# Editing a nanobody against an Arc-like protein from a stick insect

The site posed a problem of mixed chemistry: a largely helical surface on which tryptophan and leucine side chains lay among acidic and basic ones. A binder had to cover the greasy parts while finding partners for nearby charges. The target was the activity-regulated cytoskeleton-associated protein-like sequence from Bacillus rossius redtenbacheri, possibly a single domain of it. All structures and binding effects here were computed, and none was measured.

Target: MTLPEFTGQAHEDPGKFTWTCRDRLTRFAVPLNEWTERVSERLRGSALDWWGMIGEFEMEWDDFVVRFEGRFDCARARAQCQRTLFCHPQAADEHVEMFIRNKVRLHRRLVPGGHIGAALGVVVELMVPELRLFLQSATGRGLEDFVQLAKEVDHDLRSLRRQRSYPAQR

Starting nanobody: QVQLQESGGGLVQAGGSLRLSCAASGTIISSFDVGWYRQAPGKERELVAGISRNGKIYYADSVKSRFTISRDNAKNTVYLQMNSLKPEDTAVYYCAAFLFTRKPTIYWGQGTQVTVSS

In silico complex, binder last:
């Protein structure tokens, strides 16, 4: 039995995490008094830091869920998720596939039933400018097609930068 | 003695709507986390929507904005409103109530067939 991990990043849906955990723990007949401990072992990053500050060895599952949701799915957390979706551009060192997938996850968390084209529109507006130039007309593609195209464009642009590091004549 | 009875399934044209009901007897449904699951032929059963005891709601990505889960405590019933139905939504739909005691238990309904024709 494998439980998902949760790191506390804005693209991670807390509800998806807790529902997946309760489904798996119930299907594998894990006693309720072990649930908090087993789930806490899957916390990473800022979620692990949070648990280190408030965690109790014998915290009951219901108490864990209330505190977890209060930290990661409160109004402040959802507002931060919204800011991350619309206002945080691709970092210069951020891998393009991970950037796209994280933004799509954010959009899915915040905009129920949102069309993938709308999510990709947000992605394009926040990509590094070099990628945006080539991908701004591609938002009508499916997610996997868009990701593959973005990876190819990114690879080509990085190759061109390598060539421009040598004296290149028109 | 906990029993769950689904109803509201049937045949519907694509683009149509159905409302599924999960009525509980032998218990108070608001004491459970309740999920709607579906199983299409040849596929594994998957969670579609959930409503926790405190009213927190979850939807799978495939049904977001088209489906709405709700609970009516007076009627001891959990509903799944399904709008804008697609042929891909064709499945047997089950409600599940999660009992959180020392040994957690899932109570399943018998299932109700939803068929979406093109």
């Amino acid at each position: 039995m494998t439980l998902p991990e949760f790191t506390g990043q804005a693209h991670e849906d807390p509800g998806k995490f807790t529902w997946t955990c309760r489904d798996r723990l119930t299907r594998f007949a894990v006693p309720l008094n072990e649930w908090t401990e087993r789930v806490s072992e899957r916390l990473r990053g800022s979620a692990l830091d949070w648990w280190g500050m408030i965690g109790e060895f014998e915290m009951e599952w219901d108490d864990f869920v209330v505190r977890f949701e209060g930290r990661f799915d409160c109004a402040r957390a959802r507002a931060q998720c919204q800011r991350t979706l619309f206002c945080h551009p691709q970092a210069a060192d951020e891998h393009v596939e991970m950037f796209i997938r994280n933004k799509v996850r954010l959009h899915r968390r915040l905009v129920p039933g949102g069309h993938i084209g709308a999510a990709l529109g947000v992605v394009v507006e926040l990509m590094v400018p070099e990628l945006r130039l080539f991908l701004q007309s591609a938002t009508g593609r499916g997610l996997e097609d868009f990701v593959q195209l973005a990876k190819e464009v990114d690879h080509d642009l990085r190759s061109l930068r390598r060539q421009r590091s040598y004296p290149a004549q028109r | 003695q906990v029993q769950l009875q689904e109803s509201g399934g049937g045949l519907v044209q694509a683009g149509g709507s159905l409302r599924l009901s999960c009525a509980a007897s032998g218990t108070i449904i608001s004491s459970f986390d309740v999920g709607w699951y579906r199983q299409a032929p040849g596929k594994e059963r998957e969670l579609v929507a959930g409503i926790s005891r405190n009213g927190k709601i979850y939807y799978a990505d495939s049904v977001k904005s088209r489906f709405t889960i709700s609970r009516d405590n007076a009627k001891n019933t959990v509903y799944l409103q399904m709008n804008s139905l697609k042929p891909e939504d064709t499945a047997v739909y089950y409600c599940a109530a999660f009992l959180f005691t020392r040994k957690p238990t899932i109570y399943w309904g018998q299932g109700t067939q939803v068929t979406v024709s093109s």

Numbering runs sequentially along each chain and follows no antibody scheme. Edits always refer to the binder.

At the start, the binder's Asp33, Leu47, Tyr58 and Phe98 gathered around target Trp19, while CDR3 reached across to target Leu32 and Trp35. Binder Asp33, Arg53 and Lys56 formed salt bridges with target Arg22, Asp62 and Asp73, respectively. This design was the first running best.

## F100Y

In simulations of the complex, the F100Y mutant was predicted to bind more favorably than the running best. Phe100 in CDR3 had packed against target Arg22, Leu32 and Trp35. Tyrosine kept that packing and added a hydrogen bond to Arg22, so its hydroxyl probably suited the polar edge of this hydrophobic patch. Binder Lys64 also gained a hydrogen bond to the backbone of target Arg109. The edit was carried forward.

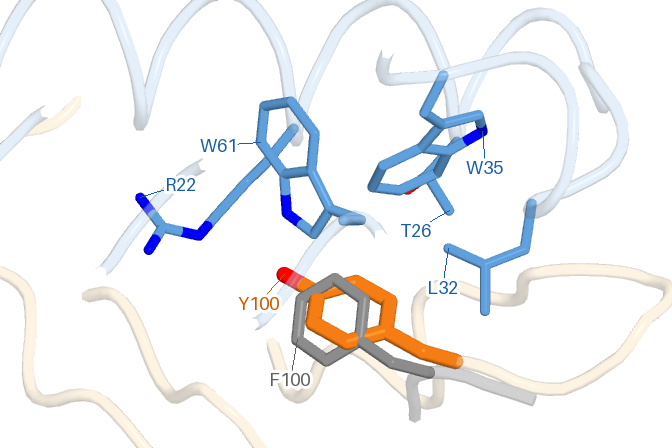
F100Y beside target Arg22, Leu32 and Trp35, with the old side chain in gray, the new one in orange and target residues in blue. Dashes in these pictures mark polar contacts in a single prediction; the text counts only contacts that most of the models share.

## G50R/Y58H

The predicted outcome for G50R/Y58H, relative to the running best, was a large loss. In CDR2, Gly50 had grazed target Trp19, and Tyr58 had lain against target Gly15, Lys16 and Trp19. The mutant had no reliable pose. A new positive charge near Lys16 and Arg22 of the target, or the smaller ring at 58, could have been responsible.

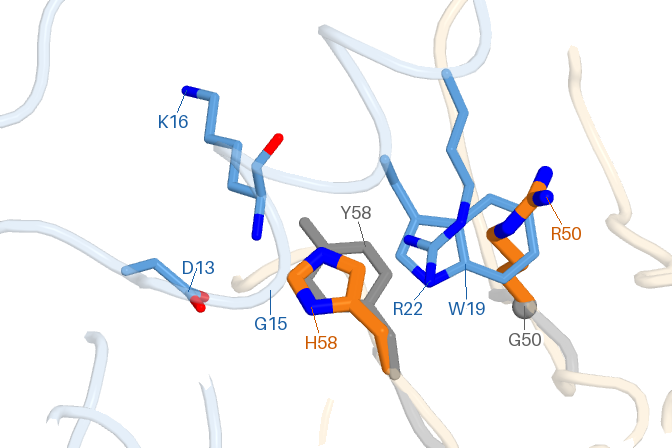
G50R/Y58H laid onto the earlier design's pose, near target Gly15, Lys16, Trp19 and Arg22.

## G50F/T101F

G50F/T101F left predicted affinity about where it was. Phe50 packed on target Arg22, whereas glycine had only brushed Trp19. In CDR3, Phe101 gave up threonine's marginal touch on target Leu32 and found no lasting partner. The binder adopted a different pose, so this did not show that a ring would fit at 50 in the original one. Neither edit was kept.

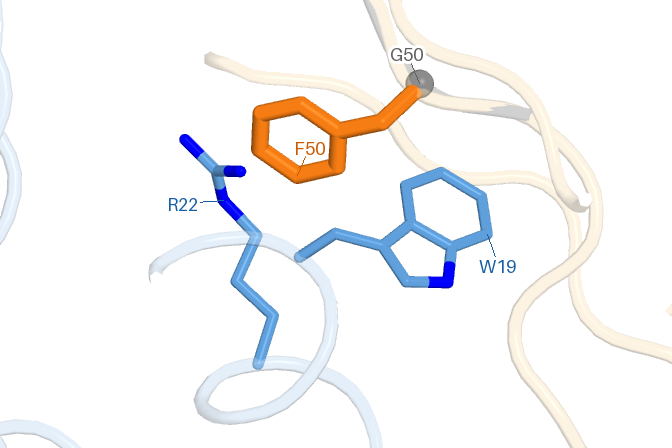
G50F near target Trp19 and Arg22, with the old binder laid onto the new pose.

## V34I/I106R

V34I/I106R was predicted to strengthen binding. Position 34 in CDR1 remained at the fringe of target Trp19. In CDR3, Arg106 preserved isoleucine's packing on target Thr26 and added a salt bridge to Asp23, although it came close to the like charge of Arg27. Elsewhere, binder Asp61 paired with target Lys16 and binder Leu47 met Asp23, while binder Tyr58 lost contact with Gly15.

The bridge from Arg106 was a plausible source of the gain, but neither edit was tested alone. Both entered the running best.

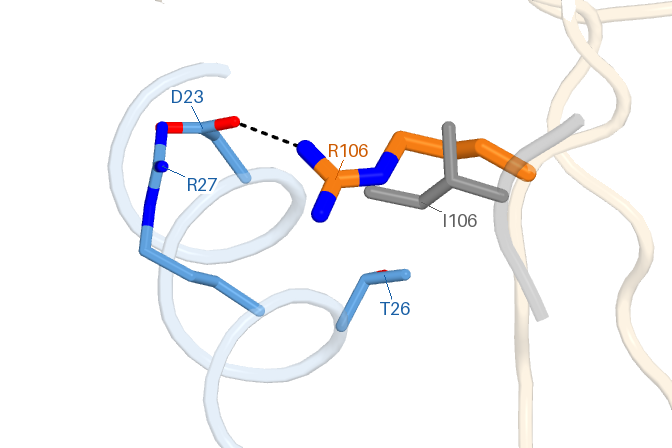
I106R beside target Asp23, Thr26 and Arg27.

## I34M/G50S

For I34M/G50S, the modelled interface bound far worse, and no pose could be trusted. Both Ile34 and Gly50 had made only glancing contact with target Trp19, which did not explain so large an effect. The edits may have disturbed the nanobody's own packing.

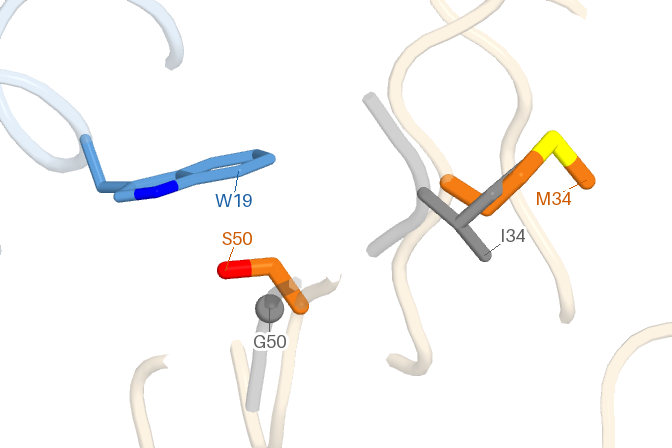
I34M/G50S near target Trp19.

## D33R

In simulations, D33R was predicted to bind far less favorably than the running best. Asp33 in CDR1 had packed against target Trp19 and Arg22 and formed a salt bridge with the latter. The mutant yielded no dependable pose. Reversing the charge presumably turned an attraction to Arg22 into a repulsion, while adding bulk beside the tryptophan.

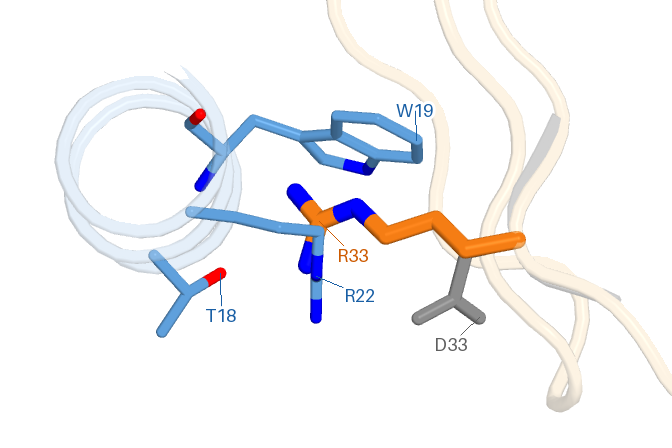
D33R laid onto the earlier design's pose, near target Thr18, Trp19 and Arg22.

## G50A/Y58T

The computed outcome for G50A/Y58T was a large loss against the running best, with no credible placement on the target. Threonine probably could not cover target Lys16 and Trp19 as the ring of Tyr58 had. However, both mutants that replaced Tyr58 also replaced Gly50, at the edge of Trp19, so the effects could not be separated.

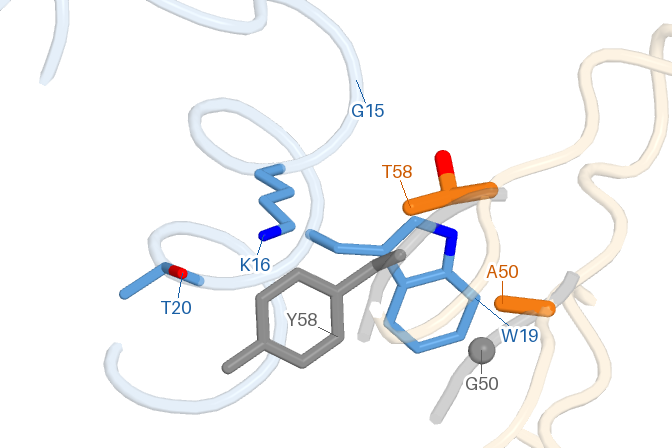
G50A/Y58T near target Gly15, Lys16 and Trp19.

## K56N/K103T

K56N/K103T improved predicted affinity. Lys56 in CDR2 had formed a salt bridge with target Asp73, packed on Glu69 and hydrogen-bonded to Trp19 through backbone. Asn56 gave up the bridge but still packed on Glu69 and made a hydrogen bond to Trp19. In CDR3, Thr103 rested on target Ala29, as lysine had.

A compact amide may have fitted better beside the tryptophan, or shedding positive charge may have helped near the target's arginines. The contacts did not settle which edit mattered, and both were carried forward.

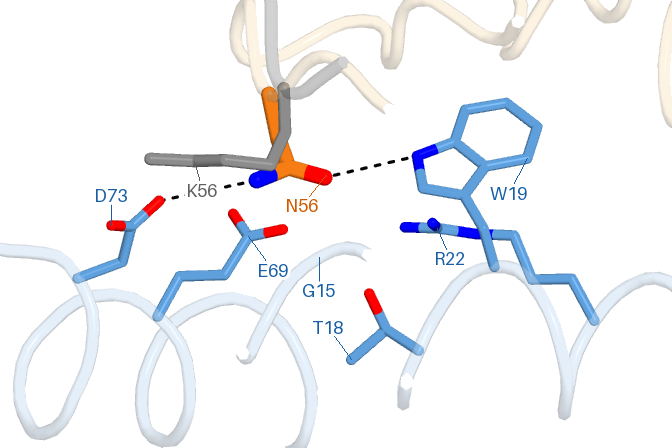
K56N beside target Trp19, Glu69 and Asp73.

## Y100W

Y100W was predicted to weaken binding sharply. Tryptophan packed on target Arg22, Leu32 and Trp35 and reached Trp61 as well, but tyrosine's hydrogen bond to Arg22 disappeared. The wider hydrophobic contact apparently did not compensate. Because phenylalanine also lacked that bond and had cost less, the bulk of the indole may have been a further penalty.

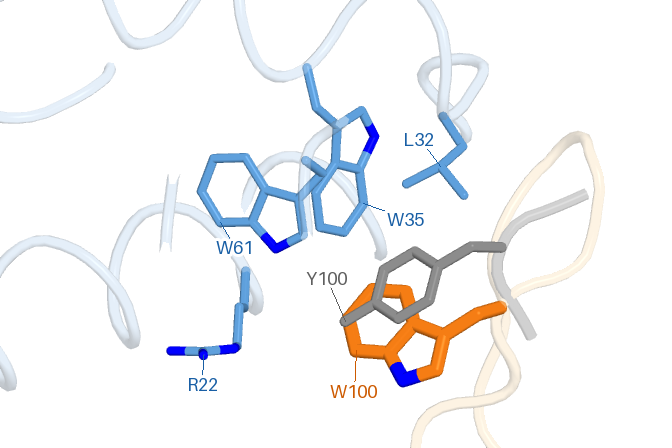
Y100W among target Arg22, Leu32, Trp35 and Trp61.

## F98W/Y100R

For F98W/Y100R, the computed interface bound worse. Trp98 in CDR3 retained phenylalanine's packing on target Trp19, Arg22 and Thr26 and added a hydrogen bond to Thr26. Arg100 formed a salt bridge with target Asp62, but lost the Arg22 hydrogen bond and the packing on Leu32 and Trp35. Binder Asp33 also lost its contact with Trp19. The new polar bonds seemed a poor trade for the lost packing.

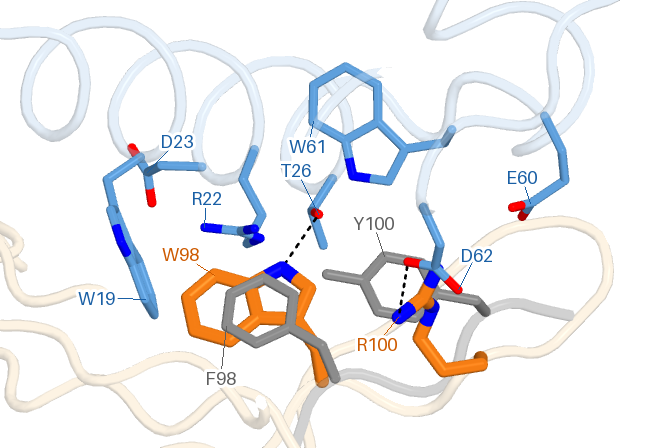
F98W/Y100R near target Trp19, Arg22, Thr26 and Asp62.

## F98M/R106S

In simulations, F98M/R106S was predicted to bind much less favorably than the running best and had no convincing pose. The edits removed the ring lying across target Trp19, Arg22 and Thr26, along with the salt bridge to Asp23. Flexible methionine and short serine probably gave CDR3 too little grip on this helix, though their separate costs were unknown.

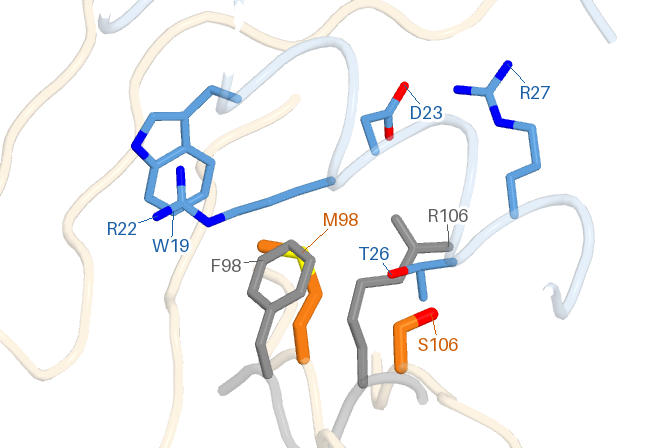
F98M/R106S near target Trp19, Arg22, Asp23 and Thr26.

## F98H

The predicted outcome for F98H, compared with the running best, was a loss. Histidine still packed on target Trp19 and Arg22 but no longer on Thr26. Framework Tyr37 of the binder also lost its hydrogen bond and packing with target Asp23. This single edit suggested that a smaller, more polar ring filled the space less well and unsettled a neighbor.

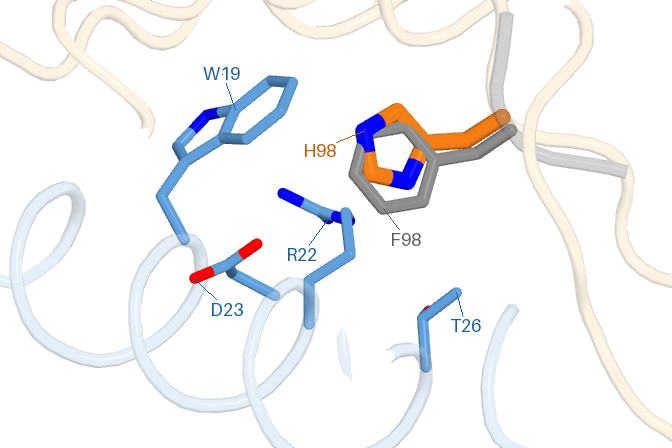
F98H beside target Trp19, Arg22, Asp23 and Thr26.

## Y100G/R102K

Y100G/R102K weakened predicted affinity. Glycine left only a faint touch on target Leu32, with no packing on Trp35 and no hydrogen bond to Arg22. Lys102 in CDR3 kept the backbone-to-backbone hydrogen bond with Leu32, which requires no particular side chain. The missing tyrosine was therefore the likelier cause.

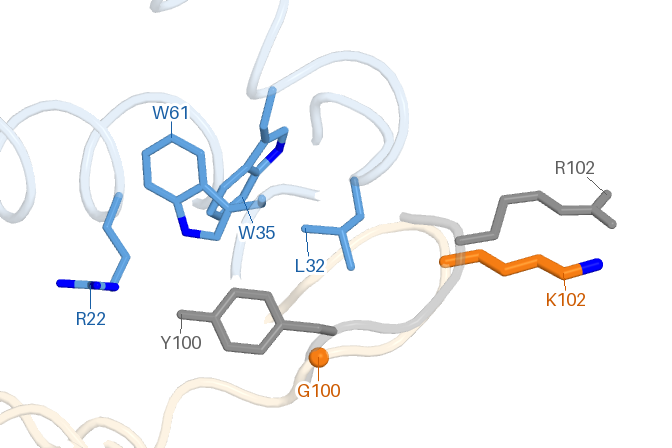
Y100G/R102K near target Arg22, Leu32 and Trp35.

## L99Q/Y100F

L99Q/Y100F was predicted to weaken binding. Position 99 in CDR3 had no persistent target contact as either leucine or glutamine. Phe100 still packed on target Leu32 and Trp35 but could not hydrogen-bond to Arg22. This agreed with the earlier gain from the hydroxyl, although Gln99 could also have affected the loop.

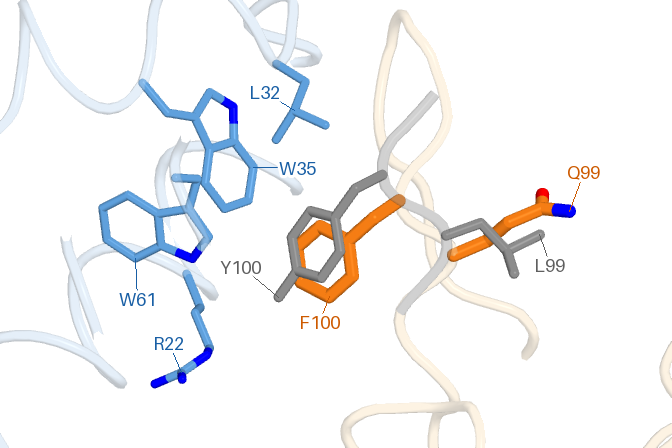
L99Q/Y100F near target Arg22, Leu32 and Trp35.

## N56Y/Y100S

For N56Y/Y100S, the modelled interface bound far worse. Tyr56 stayed against target Glu69 but lost asparagine's hydrogen bond to Trp19. Ser100 only skimmed target Leu32, and its hydroxyl, on a much shorter side chain, made no bond to Arg22. Weakening CDR2 and CDR3 together may have accounted for the size of the drop.

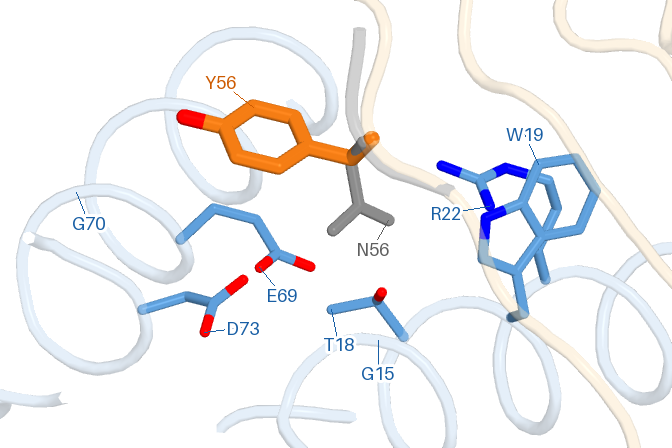
N56Y near target Trp19, Glu69 and Asp73.

## G35R/R106N

In simulations, G35R/R106N was predicted to bind far less favorably than the running best, and its pose was unresolved. Gly35 in CDR1 had scarcely met target Trp19, and a long, charged side chain there might have crowded the interface. Asn106 also lacked the charge that had paired with target Asp23. Either edit could have contributed.

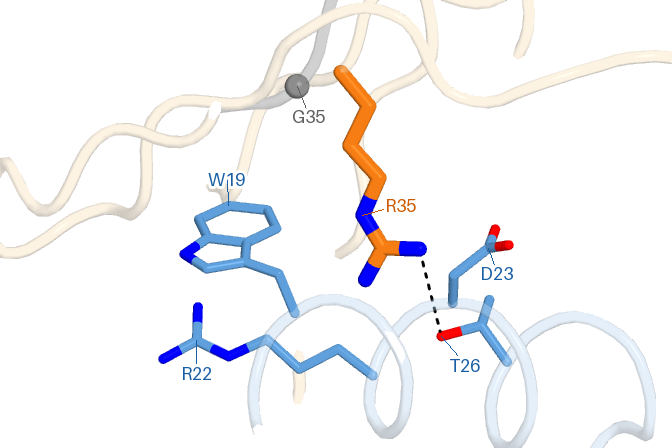
G35R near target Trp19, Arg22 and Asp23.

## R53K

The predicted outcome for R53K, against the running best, was a wash. Lysine at this CDR2 position formed a salt bridge with target Asp62, just as arginine had, suggesting that either positive side chain would serve. Arg53 was retained.

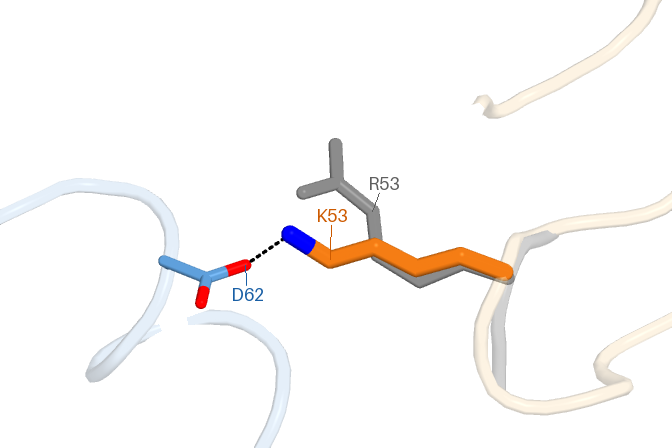
R53K beside target Asp62.

## The final design and what the predictions favored

The best design overall combined V34I/K56N/F100Y/K103T/I106R. It had a confidently modelled interface and was predicted to bind far better than the starting nanobody.

Final nanobody: QVQLQESGGGLVQAGGSLRLSCAASGTIISSFDIGWYRQAPGKERELVAGISRNGNIYYADSVKSRFTISRDNAKNTVYLQMNSLKPEDTAVYYCAAFLYTRTPTRYWGQGTQVTVSS

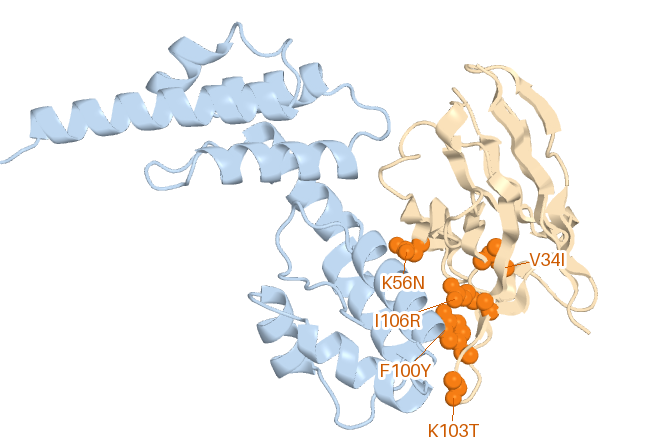
The whole final complex, with the target in pale blue, the binder in pale orange and side chains that differ from the start as orange spheres.

The predictions favored a binder built around target Trp19 and Arg22. The clearest preferences were an acidic Asp33 facing Arg22, a hydrophobic Phe98 ring spanning Trp19 to Thr26, and Tyr100, which covered Leu32 and Trp35 while hydrogen-bonding to Arg22. A positive side chain at binder position 53 matched target Asp62.

Support for other binder positions came only from paired edits. These pointed to a long, positive Arg106 opposite target Asp23, a small polar Asn56 beside Trp19, and an aromatic Tyr58 over Lys16 and Trp19.

The predictions argued against reversing the charge at 33, putting histidine at 98, or exchanging Tyr100 for a bulkier, smaller or charged residue. Gly35 and Gly50 were best left alone, since no mutant that replaced either improved predicted binding. Extra contacts or salt bridges were not favored when they came at the expense of the packing and hydrogen bonding around Tyr100.